The target was the single-stranded DNA-binding protein from Flavobacteriales: MKNKVQLIGYVGQDPEFRNFENEVSRLKCSIATHDRVKNAEGAYEDRTVWHNVVMFNKLASRASKILKRGDLCAIEGSLSYYSYTNTEQQSVNRTDVVARDFAYLGNASAKEPKSVEETA

The starting nanobody, numbered sequentially rather than by an antibody scheme, was: EVQLVESGGGVVQPGGSLRLSCVASRIDLILELVAWYRQTPGNQRDWLATISYEGDTNYADSVKGRFTVSRDNAKNTVYLQMNSLRPEDTALYYCRDLYLDYWGQGTLVTVSS

This is the structural model for those sequences.
Amino acid sequence: MKNKVQLIGYVGQDPEFRNFENEVSRLKCSIATHDRVKNAEGAYEDRTVWHNVVMFNKLASRASKILKRGDLCAIEGSLSYYSYTNTEQQSVNRTDVVARDFAYLGNASAKEPKSVEETA
Amino acid sequence: EVQLVESGGGVVQPGGSLRLSCVASRIDLILELVAWYRQTPGNQRDWLATISYEGDTNYADSVKGRFTVSRDNAKNTVYLQMNSLRPEDTALYYCRDLYLDYWGQGTLVTVSS
């Protein structure tokens, strides 16, 4: 079995890009995915889940030029689990998606508003 | 806390070779992107080489052809093989995890006749 994740969602804040040397770089961003979930009263609500995404080198450089806050994108990568001890001596658990590829899918758009359904 | 440990430094004659090692101090820290740096007194740290988890490498022009970075993912270890060493290679050598921004404490390499 492989460690594989696919996300389709919106870029949160503008990605954080850092160039270290020549072609060595890192990009960090957050991706919001949206689900419809049923509440206690049986009505559907949107639930947003935020994912931490990191990518490196040529992929990071490309993403830094293409992806902006609010853009819709697809991410393919793998899960990375780690923990660290913060300055308050607390263990903090983190999960990142280490991206191996991405695709730009468009701007955040409201060109298909939900308020009116023309057919069925 | 120290998350990376360098080893393999020492004293060597000009033209000699050394191999440095960089290991994560915790088993759960996967080395996604590791770089080697060196520092001489009174100067900024100079980047030397970088290796990704997949084994893609980049080198500074100053060391290309003399230094080789490699990794053993089964041991979660990154190596820096330094050949044809010169007195100007004398420095404190650091590994750095560029994913999580951890630094090692450094290992001293002295090249002298």

All structures and binding outcomes here came from prediction, and none was measured.

With L100M, the nanobody was predicted to hold the target more weakly. L100, in CDR3, lay against target Y82, and its branched side chain may have fitted that ring better than a flexible methionine. The variant could not be placed reliably on the target, and the starting design remained the parent.

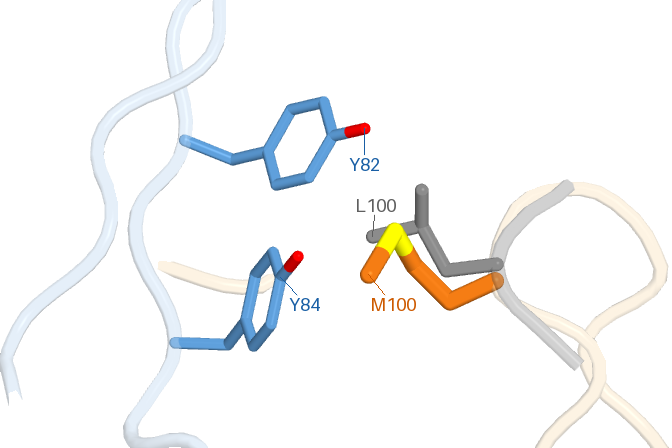
L100M is shown near target Y82 and Y84, with the old side chain gray, the new one orange and target residues blue. These views use one predicted model apiece and draw its polar contacts as dashes; the text follows the consensus of the predictions, so the two can differ.

Taking on L33N was expected to impair engagement severely. In the parent, this CDR1 leucine touched target V24 and F56. Asparagine is similar in size but polar, and probably made a poor partner for those hydrophobic groups, though no dependable complex emerged to show it.

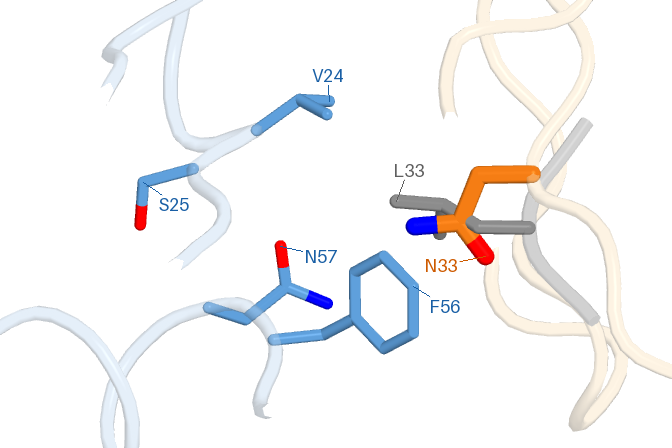
L33N is shown with target V24, S25, F56 and N57.

The computed verdict on L33V+R96T+L98N+D101E was greatly reduced binding. Besides shortening L33, it altered three CDR3 residues: R96 near target R18, L98 against target F20, and D101, which formed salt bridges to target R18 and R26. Losing hydrophobic surface from both leucines was a plausible cost, but the binding mode was uncertain and no single swap could be blamed.

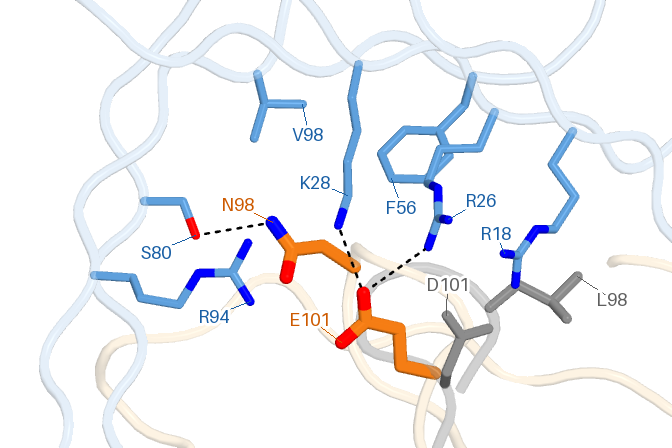
D101E and L98N are shown with target residues including R18, R26, K28 and F56.

T50I was predicted to disfavor complex formation. T50, in CDR2, rested on target V24, where a more hydrophobic residue would seem at home. The variant found no convincing orientation, so I could only infer that isoleucine was too bulky or that the threonine hydroxyl mattered.

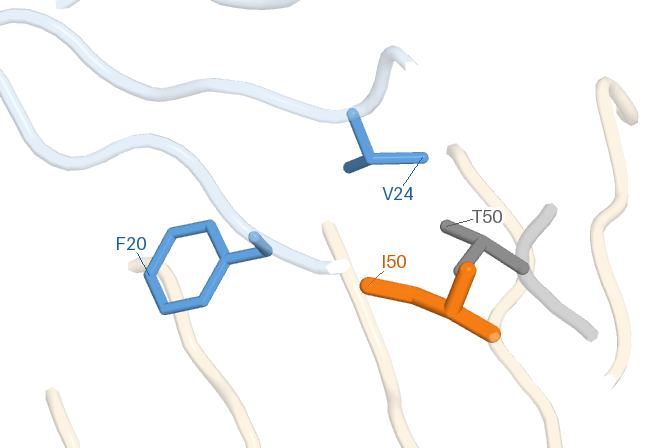
T50I is shown beside target F20 and V24.

With Y99W, the modelled grip on the target was far weaker. Y99, in CDR3, sat against target V54, F56 and D96 while hydrogen-bonding to S80 and D96. Tryptophan is larger and has no hydroxyl, so it probably could not reproduce that mix of packing and polar bonds. Its own contacts remained uncertain.

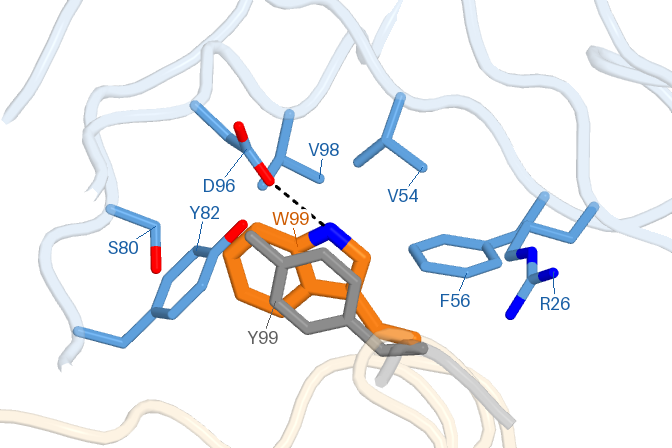
Y99W is shown among target residues including V54, F56, S80 and D96.

R26A+R96K+L98I+Y99L was expected to impair engagement. In the parent, binder R26 in CDR1 hydrogen-bonded to target S83, and the backbone of binder L98 bonded to target R26. The swaps removed the CDR1 arginine, reshaped binder residues 96 and 98, and took away the ring and hydroxyl of Y99. Their effects could not be separated, and the complex was poorly defined.

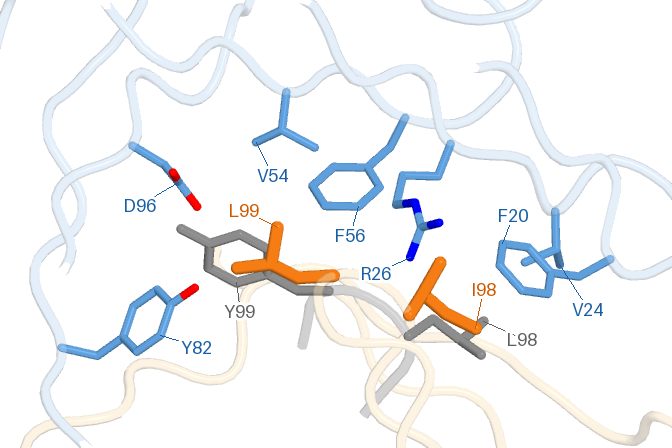
Y99L and L98I are shown with target residues including F20, R26, F56 and D96.

For R96D, the prediction was sharply reduced binding. Binder R96 lay close to target R18, so reversing its charge might have turned repulsion into attraction. Instead, the nanobody no longer docked convincingly, a result the parent's contacts did not explain.

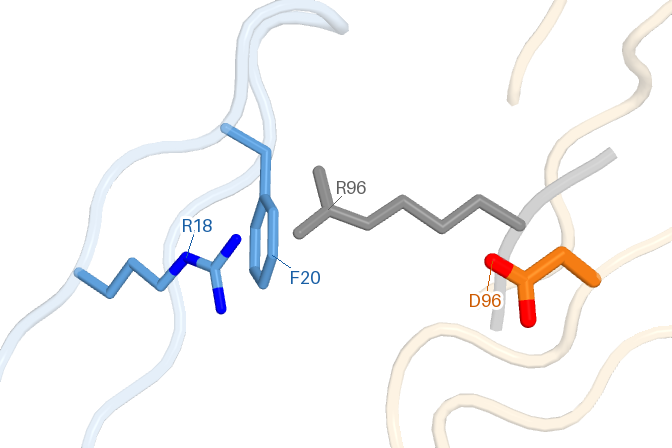
R96D is shown near target R18 and F20.

D101E alone was predicted to favor complex formation, and this variant became the parent. Glutamate kept both salt bridges to target R18 and R26 and added packing against F20 and R26. Its extra methylene presumably let it lie along the surface while still reaching both arginines. Elsewhere, framework W47 picked up target N22, while binder N58 eased away from target V24.

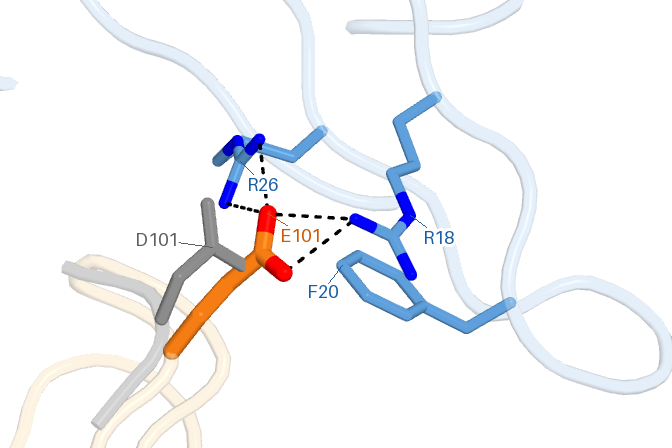
D101E is shown with target R18, F20 and R26.

Adding N58W+R96Y+Y99W+L100I left the target much more weakly held in the prediction. N58, in CDR2, had only grazed target V24, whereas binder Y99 was extensively engaged and L100 leaned on target Y82. No trustworthy arrangement emerged. Y99W was a suspect, having fared badly alone, but the other swaps could also have contributed.

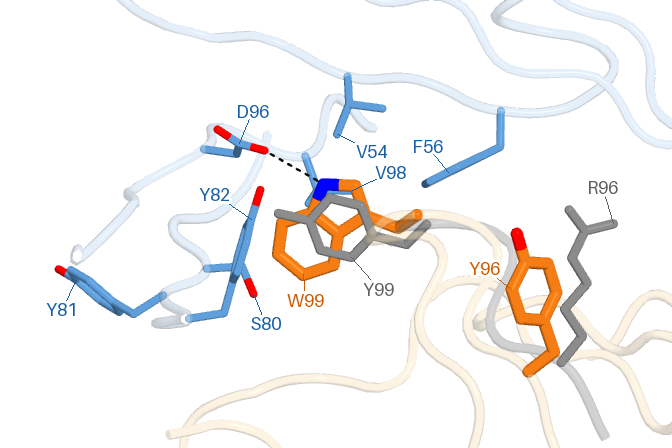
Y99W and R96Y are shown with target residues including F56, S80, Y82 and D96.

On taking E54F, the binder was expected to engage less well. In CDR2, it traded a salt bridge to target R100 for a ring lying against S78, V98, A99 and R100. The nanobody shifted, and its D28 and E32 gained hydrogen bonds to target S83 and S80, respectively. However, E32 lost its own bridge to R100 and approached the like-charged target D96, while binder Y99 lost its packing on target F56 and its bond to S80. Those costs apparently outweighed the gains.

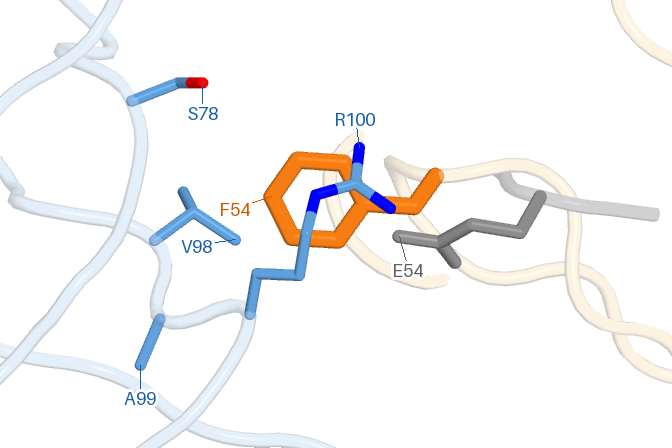
E54F is shown beside target S78, V98, A99 and R100.

The computed verdict on L29H+E32Y+S52D+E54F was improved binding, and all four swaps joined D101E in the parent. In CDR1, H29 hydrogen-bonded to the backbone of target S83, where leucine had made no lasting contact. Y32 gave up the glutamate's bridge to target R100 but spread over V54, F56, Y82 and V98 and hydrogen-bonded to S80 and D96. In CDR2, D52 met target F56, where serine had only brushed N57, and F54 covered target V98, A99 and R100.

The nanobody again shifted, with Y99 giving up target F56 and its S80 bond and reaching K28. Tyrosine at binder position 32 may have accommodated F54 by removing the repulsion from target D96, although no variant isolated that effect.

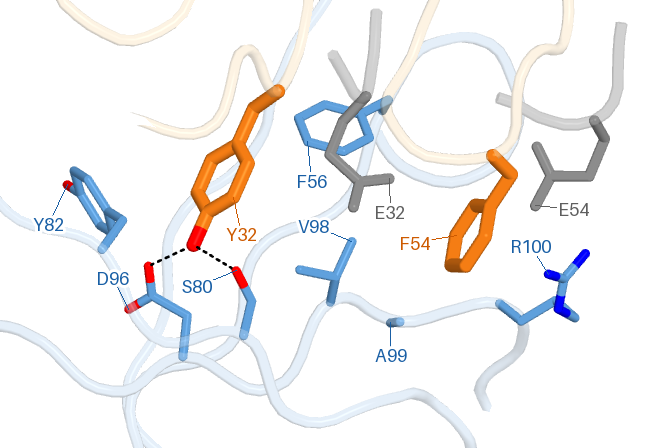
E32Y and E54F are shown with target residues including F56, S80, D96 and R100.

V34M was predicted to favor the complex and was carried forward. Neither residue at this CDR1 position made persistent contact with the target. Yet the binder's N-terminus now engaged, with E1 against target T87 and V2 touching target Y84 and pairing backbone to backbone with T85. I took this to be an indirect effect, perhaps of altered packing within the nanobody.

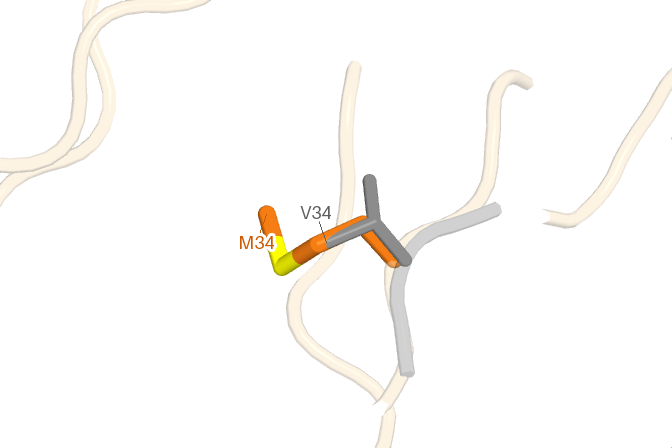
V34M is shown with no target residue close enough to be drawn.

With L98I, the modelled hold on the target weakened. Isoleucine still touched target F20 and also reached V24, but its backbone hydrogen bond to target R26 was gone. Binder D52 and Y53 also came off target F56, and binder R26 lost its packing on target T85. Leucine's shape may have been what positioned CDR3 for the backbone bond.

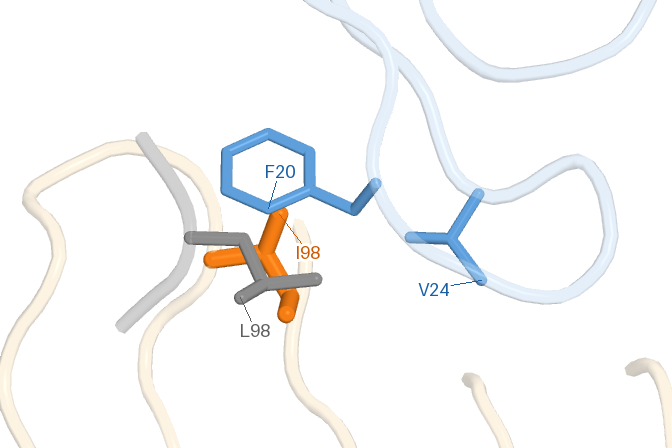
L98I is shown beside target F20 and V24.

L98Q was likewise expected to impair engagement. Glutamine kept target F20 but lost the same backbone bond, and the N-terminal contacts with target Y84, T85 and T87 disappeared. Packing gained by binder I30 on target Y82 and by L33 on target V24 evidently did not compensate. Both replacements suggested that touching F20 was not enough.

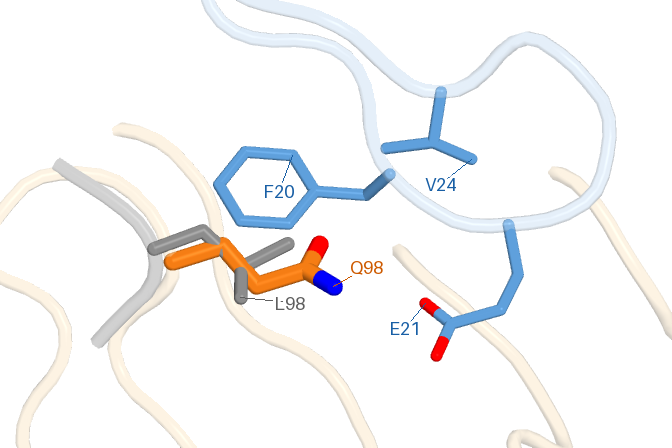
L98Q is shown with target F20, E21 and V24.

The prediction for I27S+H29W+L100F+E101F was reduced binding. F101 lay against target R18 and F20 but could not make the glutamate's salt bridges, and F100 kept target Y82 while losing Y84. In CDR1, W29 abandoned the histidine's contacts with target Y81 through S83, and S27 lost what had been only a glancing touch. The N-terminal contacts went too, so several losses could have accounted for the result.

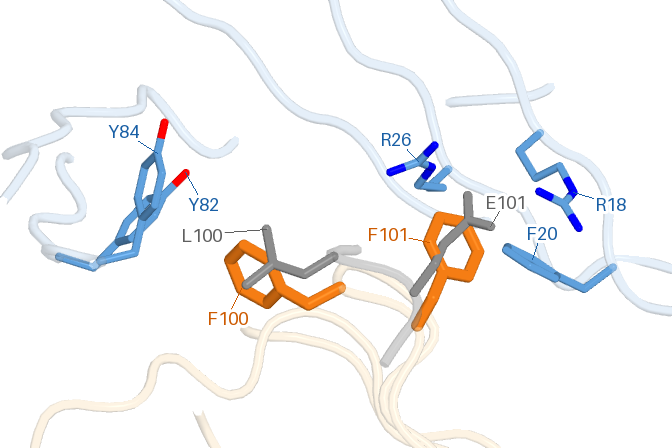
E101F and L100F are shown with target R18, F20, R26, Y82 and Y84.

H29K was predicted to disfavor complex formation strongly. The parent's histidine nestled against target Y81, Y82 and S83 and bonded to the S83 backbone. A flexible, charged lysine probably could not replace that compact ring, though the variant gave no reliable structure to inspect.

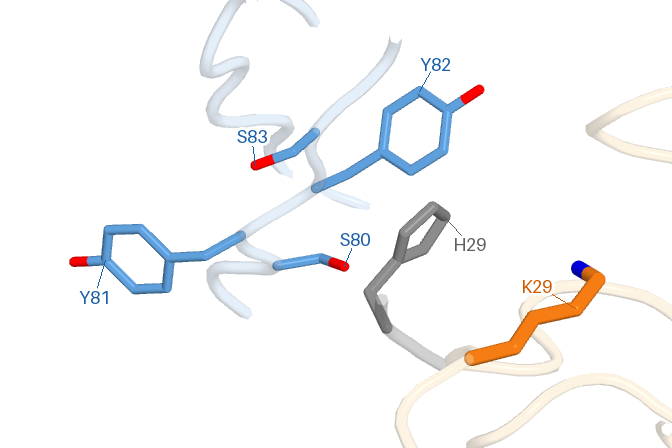
H29K is shown beside target S80, Y81, Y82 and S83.

The best design overall carried L29H+E32Y+V34M+S52D+E54F+D101E, had a confidently modelled interface, and was predicted to bind far better than the start: EVQLVESGGGVVQPGGSLRLSCVASRIDHILYLMAWYRQTPGNQRDWLATIDYFGDTNYADSVKGRFTVSRDNAKNTVYLQMNSLRPEDTALYYCRDLYLEYWGQGTLVTVSS

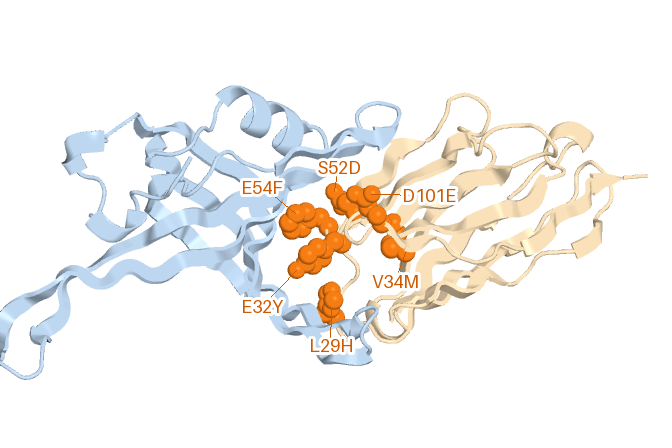
The whole final complex is shown with the target pale blue, the binder pale orange and side chains that differ from the start as orange spheres.

For this target, the predictions favored a binder that laid rings across its exposed strands and matched nearby polar groups. Binder Y32 covered target F56 and Y82 while bonding to S80 and D96, H29 met the target backbone at S83, and F54 covered target V98 through R100. These arrived together with D52, and F54 was unfavorable alone. Methionine at binder position 34 seemed to help indirectly. In CDR3, the preferred residues were glutamate at 101 for target R18 and R26, leucines at 98 and 100 for target F20 and Y82, and tyrosine at 99.

On the binder, the predictions argued against polar asparagine in place of L33, extra bulk from isoleucine at 50 or tryptophan at 99, lysine at 29, and the replacements tried for either CDR3 leucine. They also favored keeping R96 over reversing its charge, despite the target arginine beside it.